Minibinder mutations against a Listeria DUF5085 family protein

The target, a DUF5085 family protein from Listeria or one domain of it: MVIEEEKIAYKNVVSQSYWVHYTDFDKALKDFINNVLSEGLTLAGNLFYSLNNVPIDENMHVEIFVPIREEWYSGGSGLTFRSYFLIDQMIMSRYTGDYQKLTEFAYAEILRHMDEENLEQITPFFHELAGDRSLQYTQLKVGVREKI

The starting binder: MDLDQFLFIMMIPILQMLIMMIKRKMKKLEKKGGGKAGKKEVEKLKKLAEKIKKKMKELEEEFEEAMKEE

Predicted complex (target, then binder):
Amino acid sequence: MVIEEEKIAYKNVVSQSYWVHYTDFDKALKDFINNVLSEGLTLAGNLFYSLNNVPIDENMHVEIFVPIREEWYSGGSGLTFRSYFLIDQMIMSRYTGDYQKLTEFAYAEILRHMDEENLEQITPFFHELAGDRSLQYTQLKVGVREKI
Amino acid sequence: MDLDQFLFIMMIPILQMLIMMIKRKMKKLEKKGGGKAGKKEVEKLKKLAEKIKKKMKELEEEFEEAMKEE
């Protein structure tokens, strides 16, 4: 099910961009988490990431984000600080469990919805890791606008 | 969930997304009719998608094997 009028909105967000071989996303994610923790920063919200290109040379451009509790950070270890991160006018599909199959269905739902509603993509796709200890789920989000 | 299991679970969604984005790009290129250069780019994208699918299968087999240990 596609939900409209979604957003990604957080204060005090750190992020890091990676150009990595598609087999190495786990290393990028581990590096990011280690960098945040080694800087003494406190995680305060959902981790999310964007996939910024279609790789022809097997390398992908990803940016990984997490909100922190600290209200300022001067930089270092490749981290970028934003006091506020906002993308609105997004559509979203949420899933948990069979990540291969459900990611495929979620992406197909979003594309079908954009076709049916005459929408075009204006941001990369974002994956947001949401939930609590009892239930964790992935939210696939993309910014859209009406086609002319 | 430990860190290694978390990292494994994160790999599957992003690899599947790459495959879907590649398929979308191939459809766009086929619509434009890019001639010989366009066909070559589509063939490169097909080979890349196949490599990514193979990597996902390897990861799924590793995950299923780890679940048997329980």

All structures and binding effects described here are predicted by computation, not measured.

1. In the binder's first helix, L18 lies against target L51, P55 and M60, and I22 against target V54. How do L18F and I22L together rate as a change to binding? Neutral, the prediction suggests. F18 keeps the same partners, while L22 shifts to target P55. Both positions stay hydrophobic, which probably suits this nonpolar patch. The starting design remains the running best.

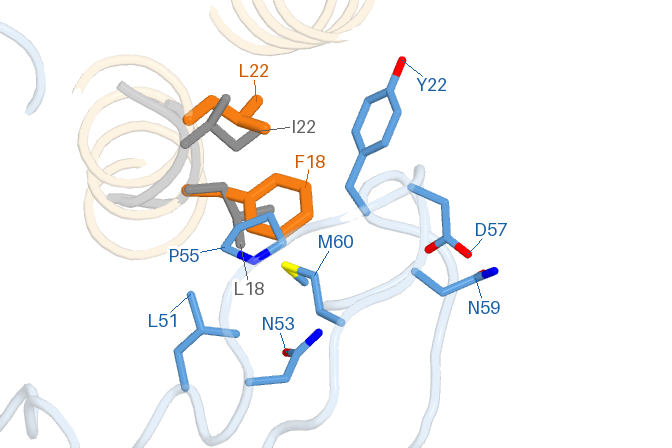
L18F and I22L near target L51, P55 and M60, with old side chains gray, new ones orange and target residues blue. Here and below, any dashes link polar atoms that lie close in one sampled model; only those that persist from model to model count as bonds in the text.

2. Binder M11 touches target T23, F25 and D26. Does M11Q disrupt association with the target? No, predicted association is about the same, and the mutation is set aside. Q11 retains only target D26, so methionine's other contacts seem dispensable.

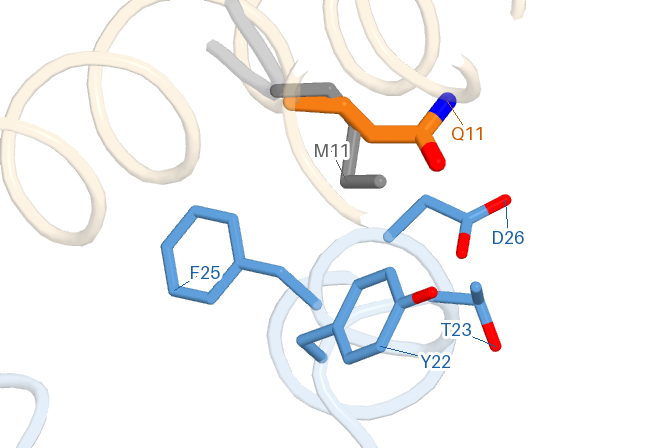
M11Q beside target T23, F25 and D26.

3. Binder Q16 rests on target Q100, T103 and E104. Does Q16S damage binding? It doesn't; modelled binding holds steady, and the running best stands. Serine touches target T103 and hydrogen-bonds to the backbone of Q100, so a small polar group appears sufficient.

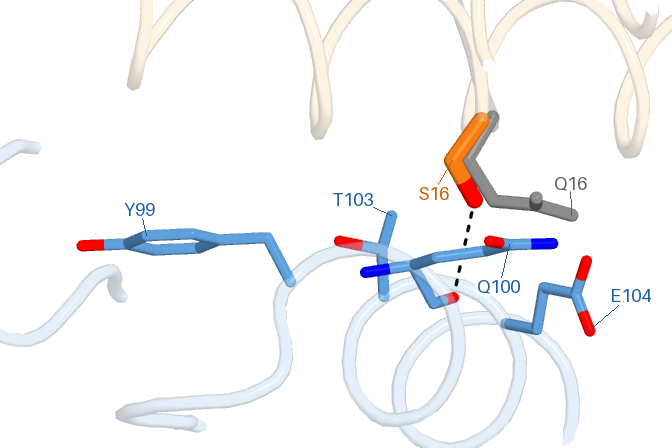
Q16S with target Q100, T103 and E104.

4. Near the binder's N-terminus, F6 meets target L129, and L7 meets target D26, L29 and K30. Is the F6Q and L7Q variant a weaker or stronger partner? Weaker, by prediction, so it is dropped. Q6 has no lasting hold on the target, while Q7 still reaches L29 and K30. Polar amides probably cover the target's leucines poorly, though either mutation could be responsible.

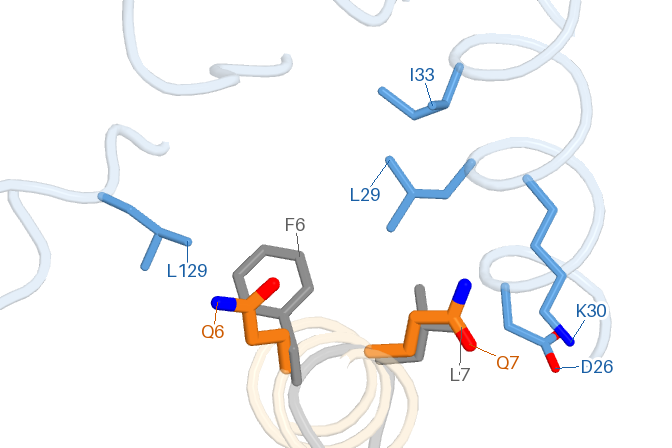
F6Q and L7Q near target L29, K30 and L129.

5. Further along the first helix, binder K25 touches target V54. How does K25H rate? Beneficial, according to the prediction, and it becomes the running best. H25 also touches V54, while binder I22 gains target P55, binder L45 gains target I56, and binder L48 loses target Y22 and P55. A compact, mostly uncharged ring may suit this hydrophobic loop better than lysine does.

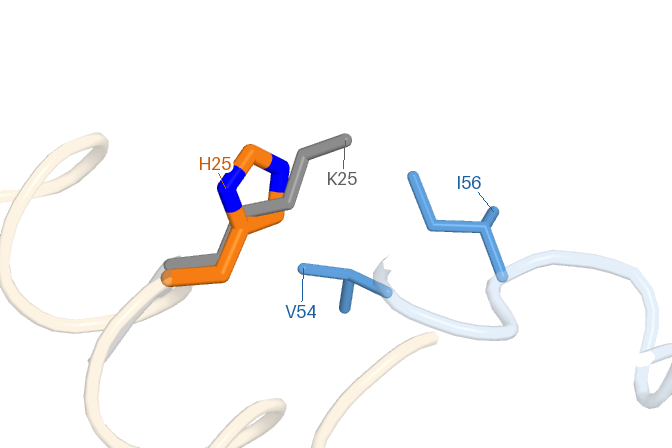
K25H next to target V54 and I56.

6. Binder P13 sits against target Y99. Does P13L disrupt association? No, computed association is essentially unaffected, and proline stays. Leucine keeps target Y99 and adds H127 and T138, but binder I14 loses target L51. Gains and losses may cancel, even though leucine usually suits a helix better.

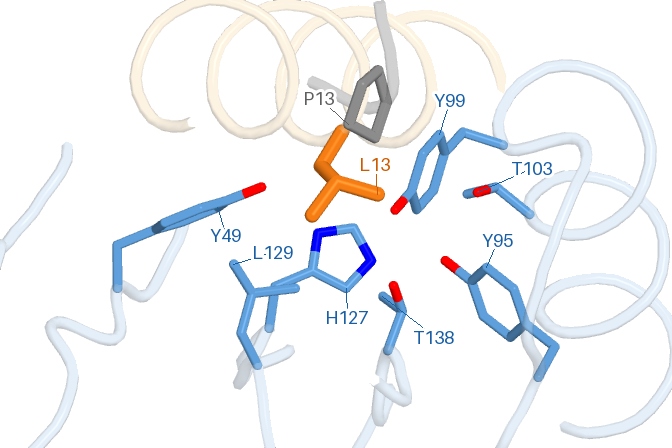
P13L among target Y99, H127 and T138.

7. Binder L7 touches target L29 and K30, while binder R24 lies along target L111 and hydrogen-bonds to Q121. Do L7A and R24Q damage binding? They don't; predicted binding is stable, and neither is kept. A7 touches target D26, L29 and K30, and Q24 keeps L111 without the hydrogen bond. Neither that bond nor leucine's bulk seems essential.

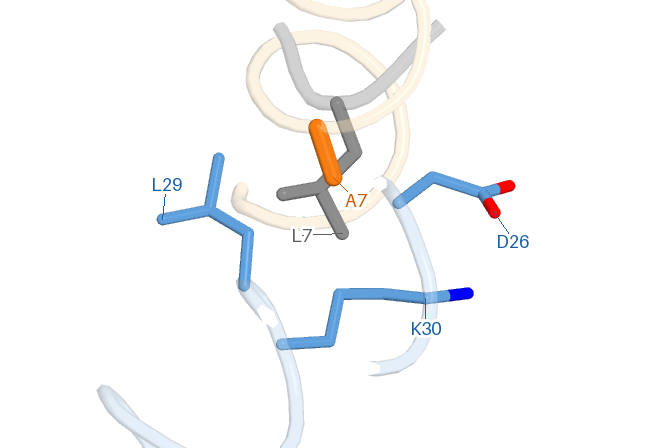
L7A facing target D26, L29 and K30.

8. Binder Q16 still meets target Q100, T103 and E104. Is the Q16T variant a weaker or stronger partner? Apparently neither, in the model, so glutamine remains. Threonine touches target T103 and E104. Like serine, it is small and polar, which seems compatible with these polar neighbors.

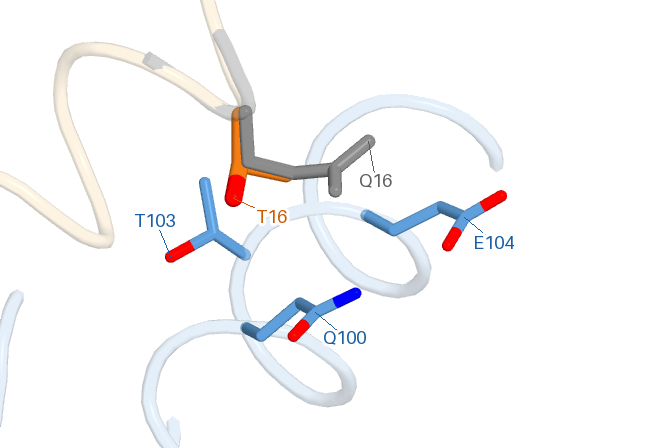
Q16T with target Q100, T103 and E104.

9. Binder I22 now rests on target P55, and binder R24 still engages target L111 and Q121. How do I22Q and R24V rate? Very harmful, the prediction says, and both are discarded. Q22 touches P55 and hydrogen-bonds to its backbone, while V24 only grazes L111. Design 7 tolerated losing the bond to Q121, so likelier causes are valine's short reach, a polar residue at 22, or both.

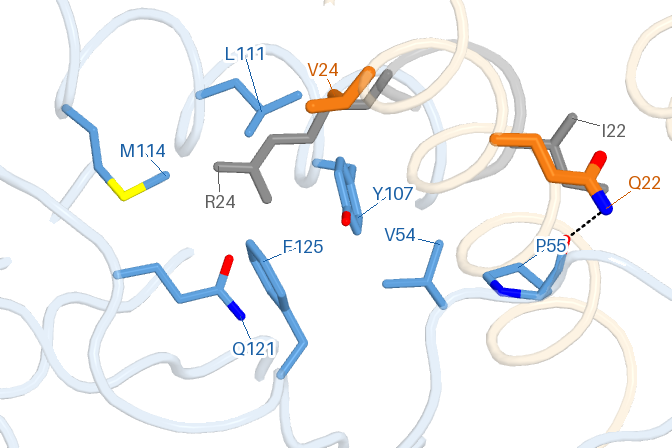
I22Q and R24V near target P55, L111 and Q121.

10. Binder M10 lies against target L29 and L129. Does M10S disrupt association? No, predicted association hardly changes, and the running best stands. Serine merely brushes target F25 and L29, but binder F6 now reaches L29 and may partly make up for the missing methionine.

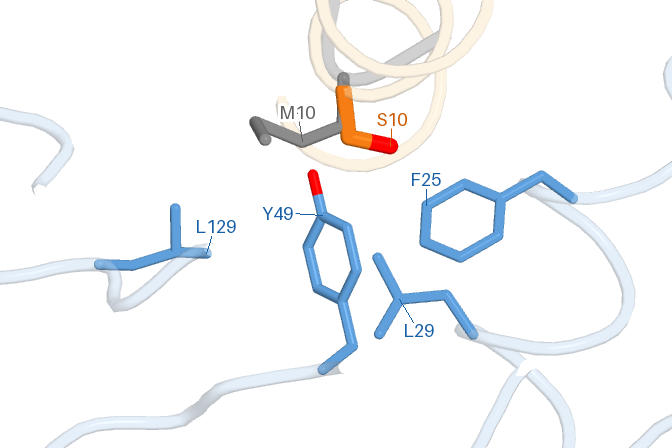
M10S near target F25, L29 and L129.

11. In the running best, M11 touches target T23, F25 and D26, and L18 touches target P55 and M60. Do M11Q and L18F together damage binding? They don't; predicted binding improves, and both join H25 in the new running best. Q11 keeps only target D26, while F18 spans target Y22, L51, P55 and M60. The ring may fill this hollow more fully, and glutamine may suit the neighboring aspartate. Each appeared in a neutral design before H25 was present, however, so neither can take the credit alone.

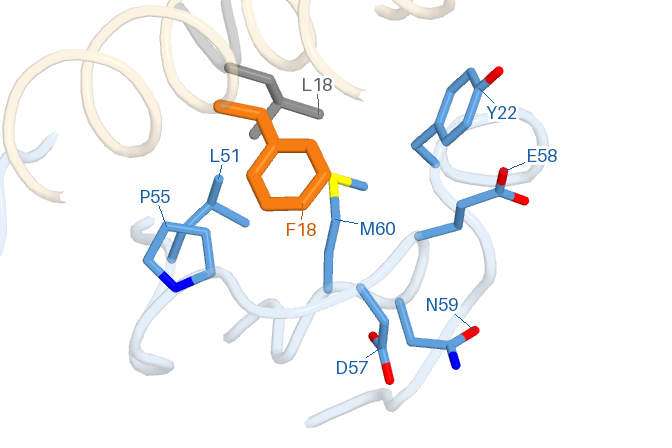
L18F among target Y22, L51, P55 and M60.

12. On the binder's second helix, L48 meets target Y22, D57 and E58. Is the L48V variant a weaker or stronger partner? Weaker, the model indicates, so leucine stays. Valine keeps target D57 and E58 but loses Y22. Its shorter reach and poorer fit to helical structure are plausible reasons.

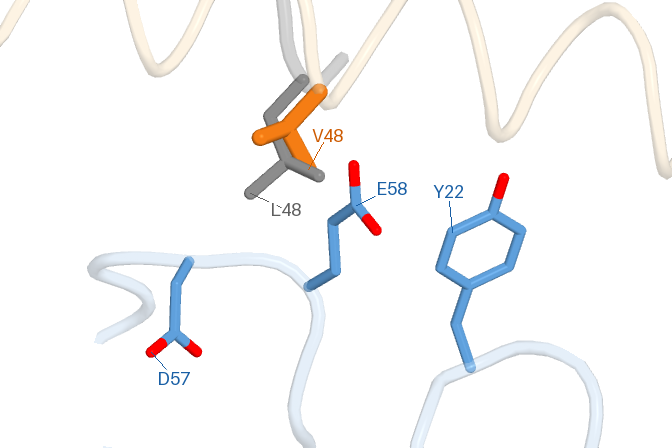
L48V beside target Y22, D57 and E58.

13. Binder M17 nestles among target Y49, S50, L51, Y107, F125, F126 and H127, while E60 on the binder's second helix only skims target Q100. How do M17L and E60M rate? Neutral, by prediction, and neither is carried forward. L17 gives up target Y49, S50 and F126 but adds L140, and M60 of the binder settles against Q100. This largely aromatic pocket seems to accept another hydrophobic residue of similar size.

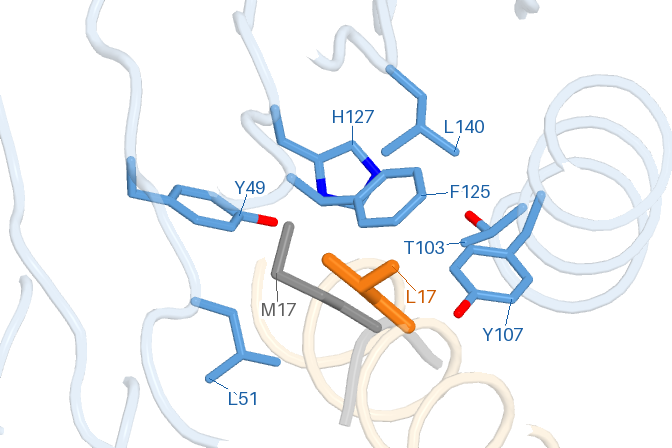
M17L among target Y49, L51, Y107, F125, H127 and L140.

14. Binder Q11 touches target D26, while F63 on the binder's second helix has no consistent target partner. Do Q11R and F63Y disrupt association? Yes, predicted association suffers, and both are dropped. R11 touches D26 without forming a salt bridge, and Y63 reaches target Q100. Binder M17 loses target Y49, S50 and F126, but it also did so as leucine in design 13, so the contacts do not clearly explain the decline.

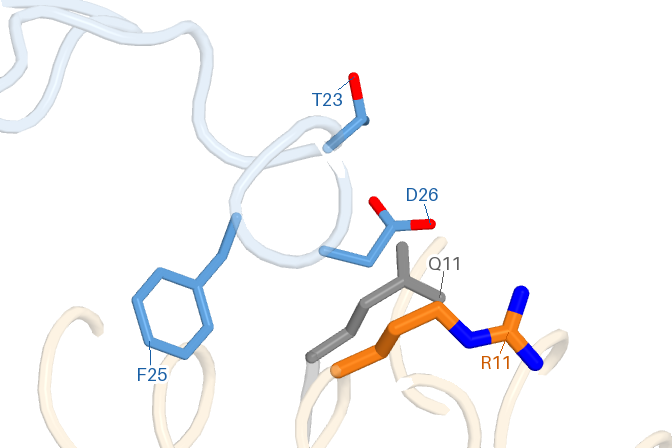
Q11R near target T23, F25 and D26.

15. Binder I14 is surrounded by target F25, Y49, L51 and M60. Does I14E damage binding? It does; modelled binding suffers, and isoleucine stays. Glutamate keeps all these neighbors except L51. The likely cost is burying a negative charge among nonpolar and aromatic side chains, with no positive partner to replace the lost water.

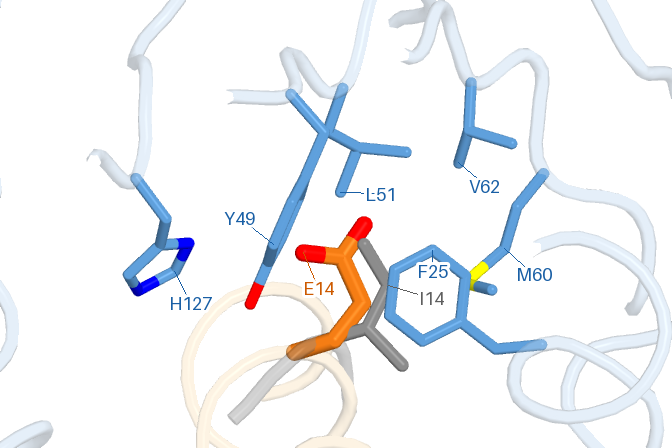
I14E among target F25, Y49, L51 and M60.

16. On the binder's second helix, M56 makes no persistent contact with the target in the running best. Is the M56L variant a weaker or stronger partner? Neither, as computed, and it is not adopted. Leucine also stays clear of the target, so this conservative swap probably has little to act on.

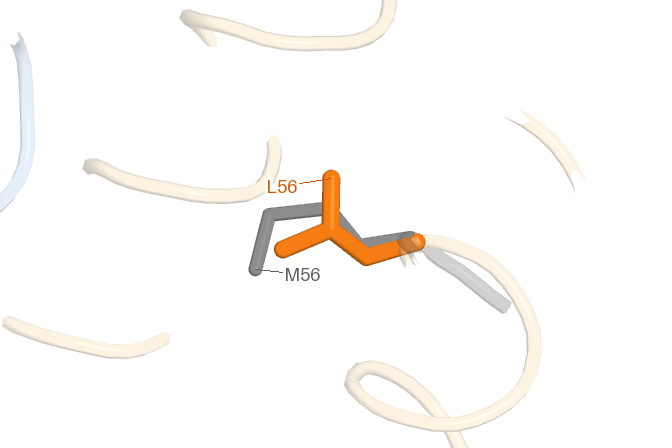
M56L, with no target residue close enough to be drawn.

17. Binder P13 still touches target Y99. How does P13L rate now that Q11 and F18 are present? Neutral again in the prediction, leaving the running best unchanged. Leucine once more adds target H127 and T138, while binder I14 loses target L51. The target seems to have room for leucine without rewarding it.

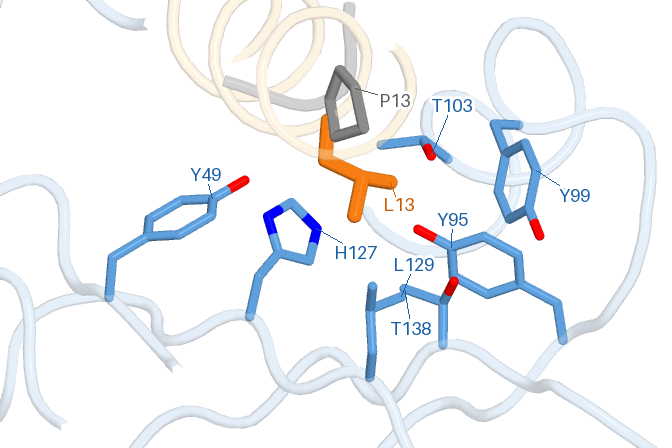
P13L with target Y99, H127 and T138.

18. Binder Q16 now hydrogen-bonds to target T103 and to the backbone of target Q100. Does Q16W disrupt association? Yes, predicted association is severely disrupted, and the mutation is rejected. Tryptophan keeps the backbone bond and touches target Q100, T103 and E104, but binder M10 loses target L29 and Y49, and binder I14 loses target L51. Since serine and threonine were tolerated, the bulky ring probably keeps the helix from seating well.

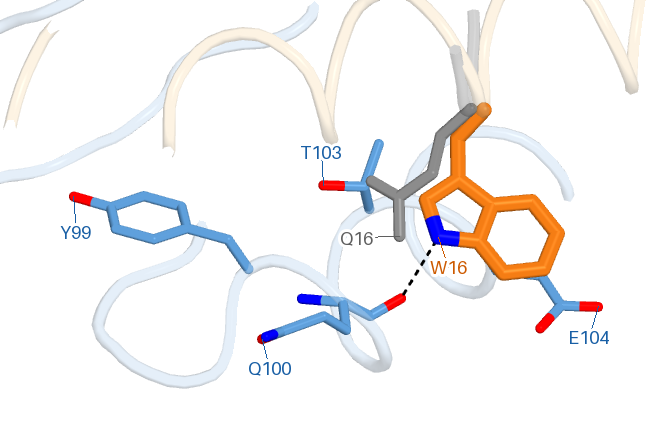
W16 from Q16W against target Q100, T103 and E104.

19. Binder L7 touches target L29 and K30, while binder K23 has no regular target partner. Do L7F and K23R damage binding? They do; computed binding suffers, and neither is kept. F7 adds target I33 and R23 forms a salt bridge with target E104, yet binder I14 loses target L51, and binder M17 loses target Y49 and S50. The new contacts may shift the helix unfavorably, though the cause cannot be assigned to either mutation.

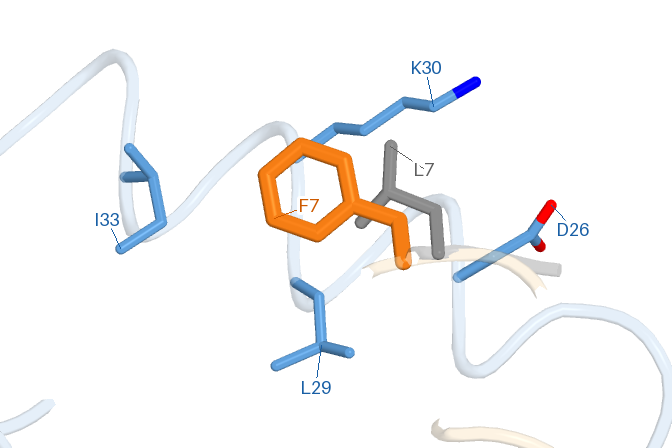
L7F beside target L29, K30 and I33.

The best design overall is design 11, which carries M11Q, L18F and K25H and is predicted to bind better than the start, with a confidently modelled interface: MDLDQFLFIMQIPILQMFIMMIKRHMKKLEKKGGGKAGKKEVEKLKKLAEKIKKKMKELEEEFEEAMKEE

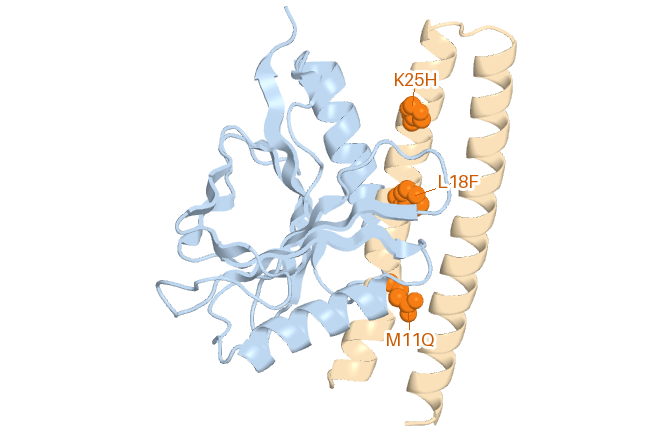
The final complex, with the target pale blue, the binder pale orange and side chains that differ from the start as orange spheres.

The predictions favor a binder whose first helix presents a hydrophobic face to this target. At its center are binder I14 against target F25, Y49, L51 and M60, methionine or leucine at 17 near target Y107, F125 and H127, and binder F18 against target Y22, L51 and P55, favored together with Q11. Toward the helix's end, they favor binder H25 beside target V54, with a nonpolar residue at 22 and a long side chain at 24 as the safer choices. Binder position 16 suits glutamine, serine or threonine, and L48 on the second helix usefully reaches target Y22. Binder positions 10, 13 and 56 tolerate the swaps tried.

The predictions argue most strongly against tryptophan at binder position 16 and against I22Q with R24V. They also disfavor glutamate at 14, valine at 48, glutamine at both 6 and 7, Q11R with F63Y, and L7F with K23R. Extra contacts alone, even a salt bridge, do not ensure better predicted binding.